Side-chain preferences of a minibinder against a DPANN nucleotidyltransferase domain-containing protein

The surface covered by the binder centres on a helix of the target and a neighbouring strand, and extends into the surrounding loops, mixing nonpolar side chains with charged ones. It belongs to a nucleotidyltransferase domain-containing protein from the DPANN group, and the sequence used may represent a single domain.

Target sequence: MMSLINIIKTNKDIRKIFGKKELVIIEKQLLGVSLTQSEKNRLSRDIRKKFEVIKKLAAEDSELKKGADIKNKIAETKEIILNDTLHSKIKRIILFGSAAQNELTLFSDIDVAVEFSETNLNEATQFRIRVMGRTTKRVDVQVYNILPEKIKKEIDSKGKILYEQNKRQN

Starting minibinder, 73 residues: MTEEEIEQRIDEDFFIMDVLAGGIRITMAALKEAAKELGPDSPAAIAAGRLLEYLESQYEFYDQDVDNLEAML

The two are predicted to dock like this:
């Protein structure tokens, strides 16, 4: 296991993440050298937040996977949705994860919204349970009809339509 | 409210949202397992689906609260 002080002193890419002043502060902290008040403030406010963000990003590094794997998961999800008992009520299936990445989609690779011609909360919840039981890990299926207006607007403006009923899909 | 107080409240909301996001992830995994292994009509799958829905609504509430607070800066 590599120590933190070894990493900050030897990794040639460390300067892409931390500035020179930040690296000095980190080293002082690790060696037990006294920090000035300004250095303490920067440590608690800036440097520790960078560590927290890096930890979250590292936990999600699989999202840099090749697009082919994602395309296959999207096609599979679409098929599961269109094979559900409610298939005749589906108006649209929309891929939207990247548009809302810092919200509900933070922990899923693929986020899909299904719009029905009509539905209610109970029917929508039952639909989600059925299709999510068949989808792969880290796929989230939402029901557009019951989402808040803010999310609907982002889906409508930034989402990618995967299926739309009034096309030659009949 | 002072600018410092608004920023403090935003930080608190983000902390709450982080906790909710973790709960959402865990609940989503539980939903998928229960629906797969016990069936989508099982009490466990239904409970997980309702909990997921609740957690998502709470997350959206705090996300909106952050937007409202940021507009005050």
């Amino acid at each position: 296991m590599m120590s933190l002080i070894n990493i900050i002193k030897t990794n040639k890419d460390i300067r892409k993440i931390f500035g020179k002043k930040e690296l000095v502060i980190i080293e002082k902290q690790l060696l037990g050298v006294s920090l000035t008040q300004s250095e303490k403030n920067r440590l608690s406010r800036d440097i520790r937040k960078k560590f927290e963000v890096i930890k979250k990003l590292a936990a999600e590094d699989s999202e840099l996977k090749k697009g082919a794997d994602i395309k296959n998961k999207i096609a599979e999800t679409k098929e599961i949705i269109l094979n559900d008992t409610l298939h005749s009520k589906i108006k649209r299936i929309i891929l939207f994860g990247s548009a809302a990445q810092n919200e509900l989609t933070l922990f899923s690779d693929i986020d899909v919204a299904v719009e029905f011609s009509e539905t209610n909360l109970n029917e929508a919840t039952q639909f989600r349970i059925r299709v999510m039981g068949r989808t792969t890990k880290r796929v989230d299926v939402q029901v557009y009809n019951i989402l808040p207006e803010k999310i609907k607007k982002e889906i409508d403006s930034k989402g990618k339509i995967l299926y739309e009923q009034n096309k030659r899909q009949n | 409210m002072t600018e410092e107080e608004i920023e403090q409240r935003i930080d608190e909301d983000f902390f709450i949202m982080d906790v909710l996001a973790g709960g959402i992830r865990i609940t989503m995994a539980a939903l998928k397992e229960a629906a797969k292994e016990l069936g989508p009509d099982s009490p466990a799958a239904i409970a997980a689906g309702r909990l997921l829905e609740y957690l998502e609504s709470q997350y959206e509430f705090y996300d909106q609260d952050v937007d409202n607070l940021e507009a005050m800066l």

In the starting model, the binder's first helix lays M28, L31 and K32 against the region around target I129 and M132, while A21 and R25 meet target F107. Its second helix runs from target L121 and T125, past R128, to P148 and K150. Each step below edits the reference, meaning the best design up to that point, and is compared with it. All structures are computed, and every effect on binding comes from a calculated assessment of the interface rather than from an experiment.

The first step, D11→L in the binder's first helix, leaves predicted affinity far lower. The aspartate has no lasting contact with the target, yet with leucine the model cannot place the binder reliably. The contacts do not explain this loss.

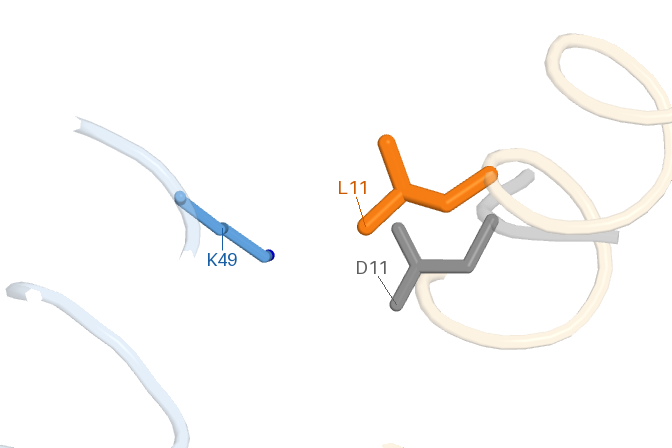
D11→L near target K49, with the variant superimposed on the reference pose, the old side chain in gray, the new one in orange and the target residue in blue. Dashes in these pictures mark polar contacts in a single prediction; the discussion ignores those that don't recur across predictions.

With K32→Y, the design is far less likely to bind, by the model. The lysine lies against target M132 and hydrogen-bonds to T135 and to the backbone of M132, T136 and V139. The tyrosine variant has no dependable pose. A rigid aromatic ring probably cannot stand in for a flexible chain whose charged tip donates hydrogen bonds in several directions.

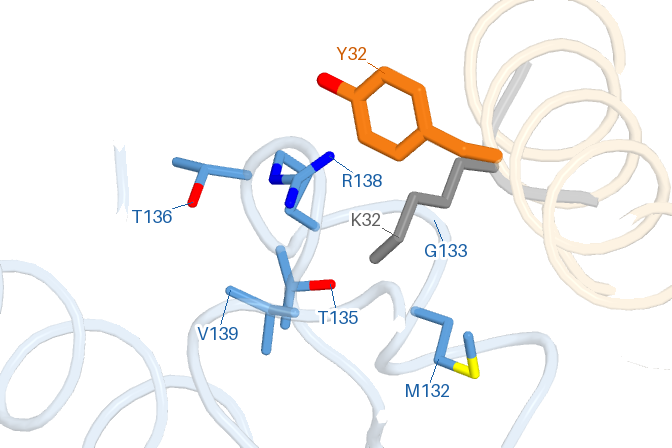
K32→Y, overlaid on the reference pose, among target M132, T135, T136 and V139.

In the second helix, E53→Q improves the modelled interface and becomes the reference. Glutamate rests on target L121 and hydrogen-bonds to T125, whereas glutamine keeps only the L121 contact. Elsewhere, binder K32 gains packing against target T136, while binder R25 and Y59 part from target F107 and E103, respectively. A neutral amide may be easier than a carboxylate to shield from water beside a leucine, although the contacts alone do not account for the gain.

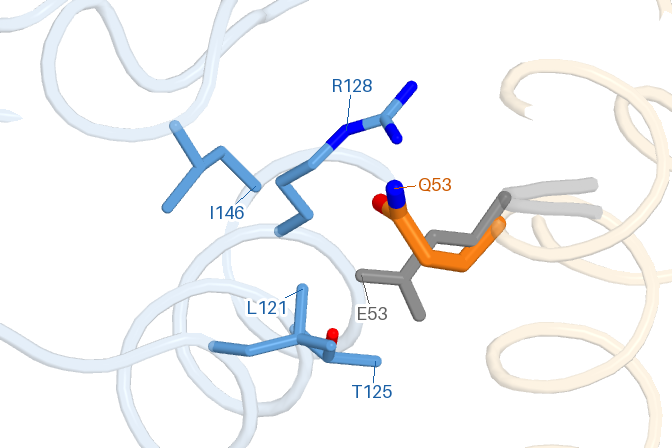
E53→Q beside target L121, T125, R128 and I146.

L31→R, made on this new reference, comes out far behind in the prediction. Leucine reaches from the first helix to target I129 and M132, and with arginine the model finds no convincing arrangement of the complex. The likely cause is the cost of pressing a charged group into a nonpolar patch.

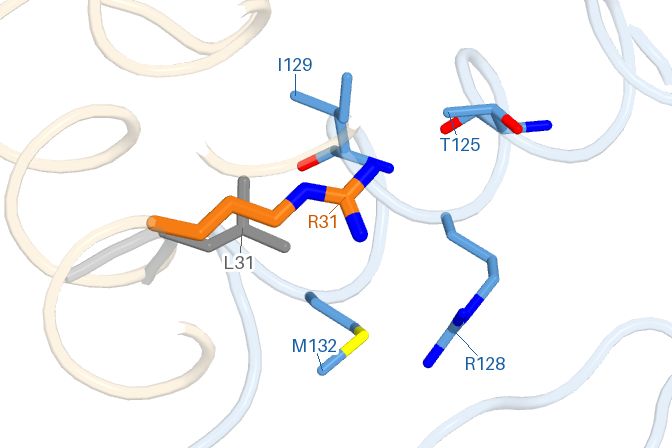
L31→R, superimposed on the reference pose, facing target T125, R128, I129 and M132.

With K32→A, predicted affinity falls steeply. In the reference, the lysine lies along target M132, T136 and K137 and hydrogen-bonds to T135 and the nearby backbone. Alanine has neither the reach nor a side-chain donor, and the binder's placement becomes uncertain. Since a small replacement fares badly as well as a bulky one, the lysine's own interactions appear to be what matters.

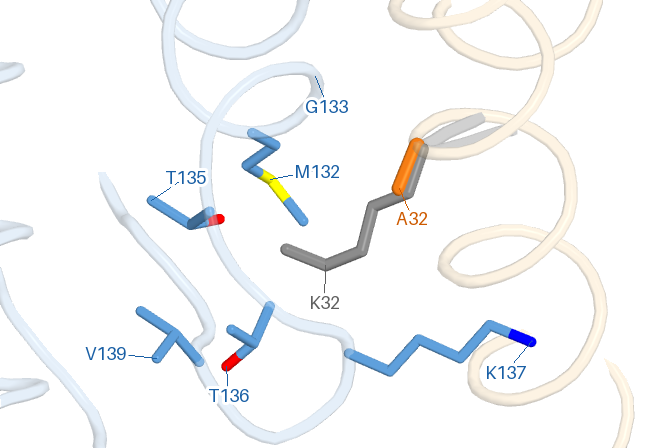
K32→A, overlaid on the reference pose, with target M132, T135, T136, K137 and V139.

The next step, L31→M, makes the design more likely to bind, by the model, and is carried forward with Q53. Methionine covers target I129 and M132, as leucine does. Along the same helix, binder A21 now meets target E103 and binder I24 meets target L104, although binder D18 approaches the like charge of E103 and binder K32 stops packing against target T136. Methionine's flexibility may let it fit the patch more closely while keeping the contact nonpolar.

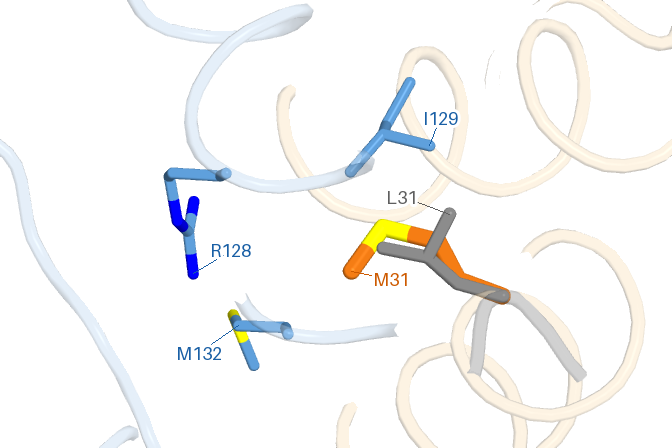
L31→M against target R128, I129 and M132.

P43→K, near the start of the second helix, leaves predicted affinity essentially unchanged and is not retained. Neither residue engages the target consistently. Binder D18, A21 and I24 lose their contacts with target E103 and L104 at no evident cost, which suggests that these contribute little on balance to the advantage of M31.

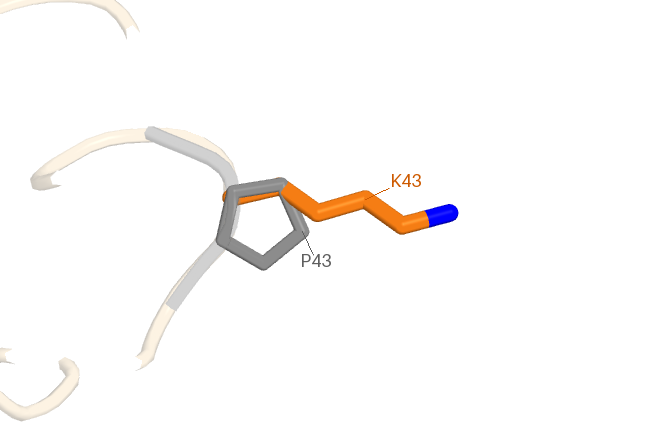
P43→K on the binder, with no target residue near enough to be drawn.

Back in the first helix, M31→E makes the design far less likely to bind, by the model. Methionine covers target I129 and M132, whereas the glutamate variant cannot be placed with confidence. Taken with the result for arginine at this position, this suggests that the nonpolar patch tolerates neither sign of charge.

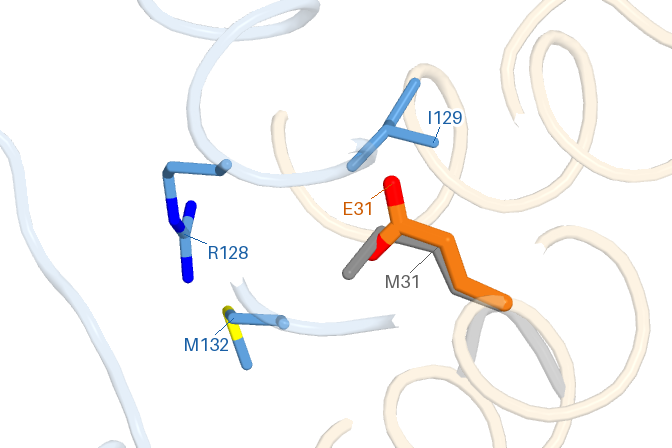
M31→E, superimposed on the reference pose, facing target R128, I129 and M132.

G22→N in the first helix comes out about level in the prediction, so the reference stands. Asparagine, like glycine, finds no regular partner on the target. The contacts of binder D18, A21 and I24 disappear here as they do with P43→K, again suggesting that they are dispensable.

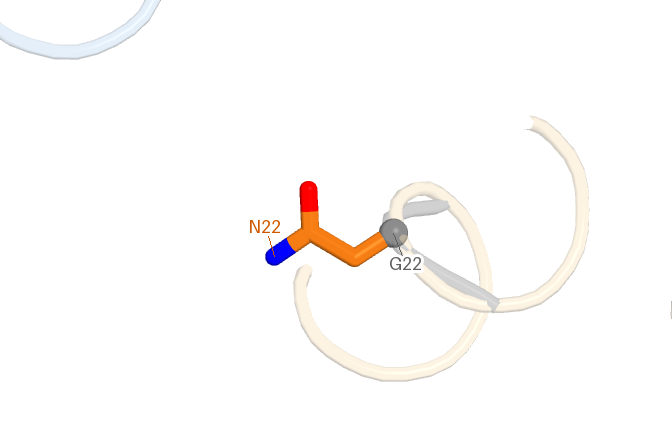
G22→N, with the reference binder overlaid on the variant's pose and no target residue close enough to show.

With E60→W in the second helix, predicted affinity is higher, and the variant takes over as the reference. Glutamate lies against target P148 alone, while tryptophan spans L147 and P148. Its broad ring plausibly buries more of this nonpolar loop. The gain comes even though binder K32 gives up its hydrogen bond to the backbone of target M132 and binder Y59 loses contact with target E103.

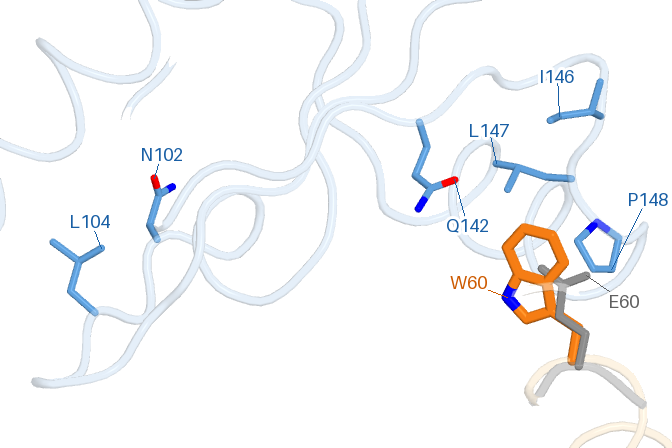
E60→W among target N102, L104, Q142, I146, L147 and P148.

K32→R makes no appreciable difference to predicted binding, and lysine stays. Arginine preserves the packing against target M132 and K137 and the hydrogen bonds to T135 and the backbone of T136 and V139, and it restores the bond to the M132 backbone. Set beside tyrosine and alanine, it suggests that the position needs a long, positively charged hydrogen-bond donor, a role either basic residue can fill.

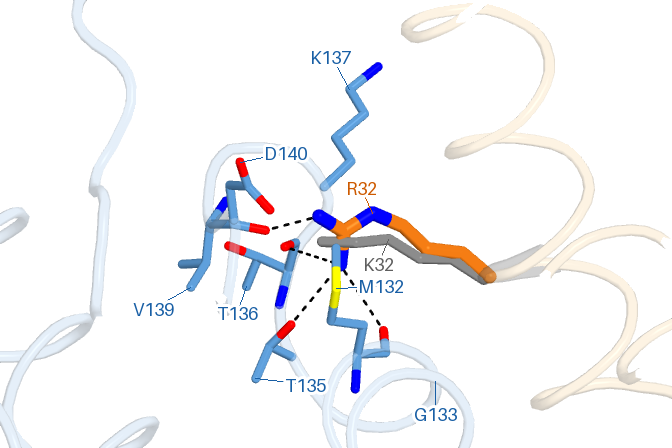
K32→R with target M132, T135, T136, K137 and V139.

One turn further along the first helix, K36→R leaves the design about as likely to bind, by the model, and is not adopted. Lysine only grazes target G133. Arginine hydrogen-bonds to the backbone of target T135, and binder K32 gains a bond to the backbone of target K137. Such bonds may do little more than replace those otherwise made with water.

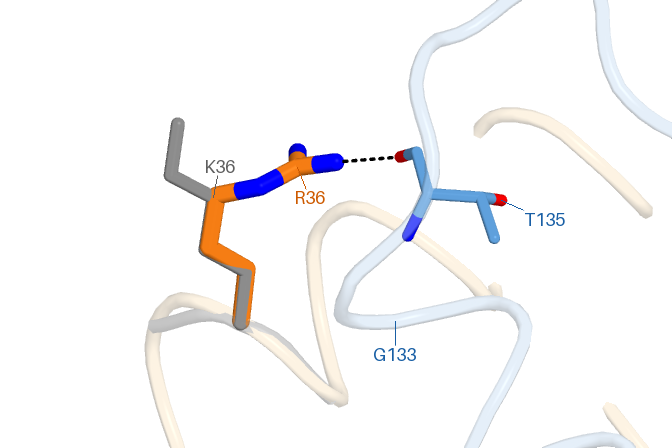
K36→R next to target G133 and T135.

Under I46→L in the second helix, the modelled interface holds steady, and the reference is kept. Both isomers make only glancing contact with target Q126 and I129, while binder A35 settles against I129 in the variant. A neutral result is consistent with an exchange of similar side chains at a lightly engaged position.

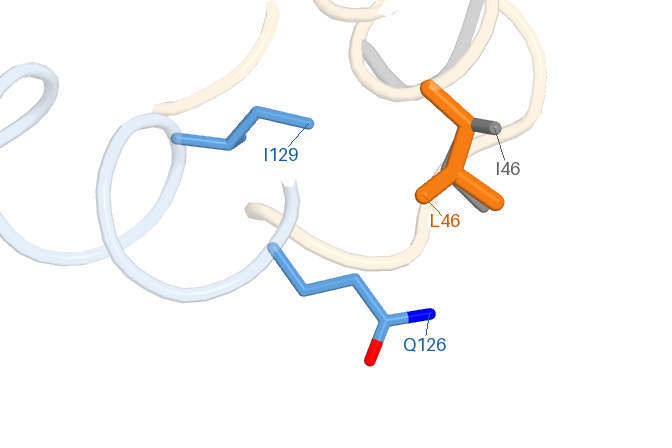
I46→L near target Q126 and I129.

A35→K in the first helix causes the modelled interface to deteriorate sharply. The alanine just brushes target I129 and G133, and with lysine no reliable pose emerges. A light contact need not mean spare room: the target helix probably passes too close to admit a long, charged side chain.

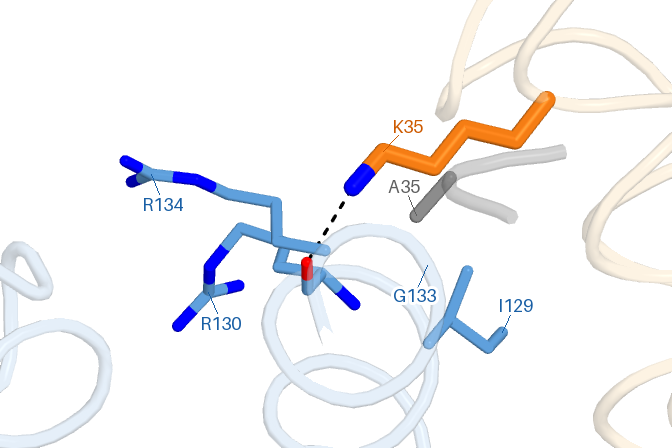
A35→K, superimposed on the reference pose, opposite target I129, R130, G133 and R134.

For A45→M in the second helix, predicted affinity is much lower. Methionine turns alanine's marginal contact with target I129 into full packing, and binder K32 and A35 gain packing against target T136 and G133, respectively. However, P40 in the binder's loop loses its hold on I129. The larger side chain may displace the proline from a surface it already fits, so that added contacts yield a poorer arrangement.

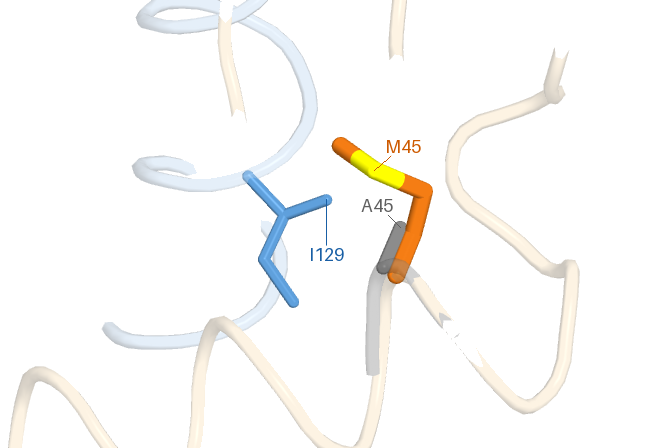
A45→M beside target I129.

M31→Q comes out behind in the prediction. Glutamine keeps the contact with target I129 but loses M132. Binder K32 regains its bond to the M132 backbone and binder Y59 packs against target L104, without making up the difference. Because glutamine resembles methionine in length, its polarity is the likelier cause of the loss.

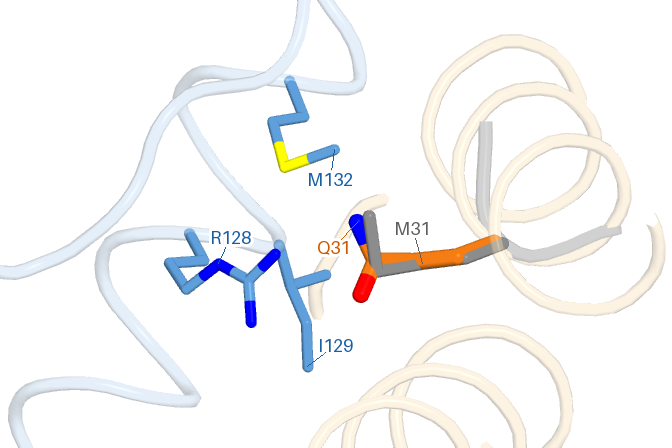
M31→Q with target R128, I129 and M132, the reference binder overlaid on the variant's pose.

The best design of the series carries L31→M/E53→Q/E60→W. It comes out far ahead of the start in the prediction, and its interface is modelled with confidence.

Final sequence: MTEEEIEQRIDEDFFIMDVLAGGIRITMAAMKEAAKELGPDSPAAIAAGRLLQYLESQYWFYDQDVDNLEAML

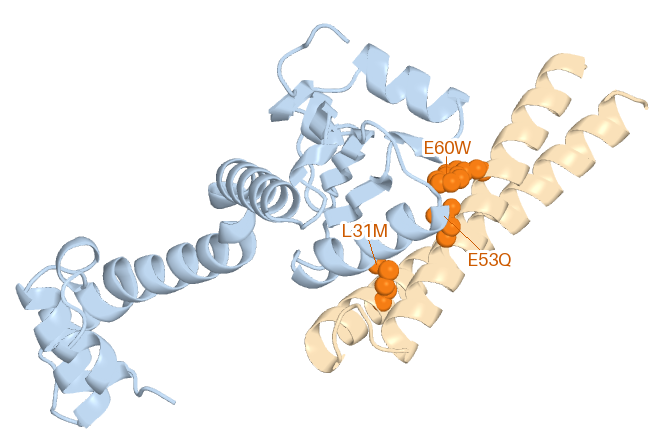
The whole final complex, with the target in pale blue, the binder in pale orange and the side chains of L31→M/E53→Q/E60→W as orange spheres.

The predictions favor a binder that covers target I129 and M132 with a nonpolar side chain at position 31, where methionine leads leucine, glutamine falls behind methionine and charged residues fare far worse. Binder position 32 calls for lysine or arginine to reach target T135 and the surrounding backbone. On the second helix, the model prefers neutral glutamine at 53 beside target L121, and a broad aromatic ring at 60 over target L147 and P148. Binder M28 and P40 add packing, while salt bridges join binder E56 to target R128 and binder D63 and D67 to target K150, although no edit tests these positions. The substitutions tried at binder positions 22, 36, 43 and 46 make little predicted difference. The model disfavors long side chains in place of binder A35 and A45 and, for reasons the contacts do not reveal, leucine in place of D11.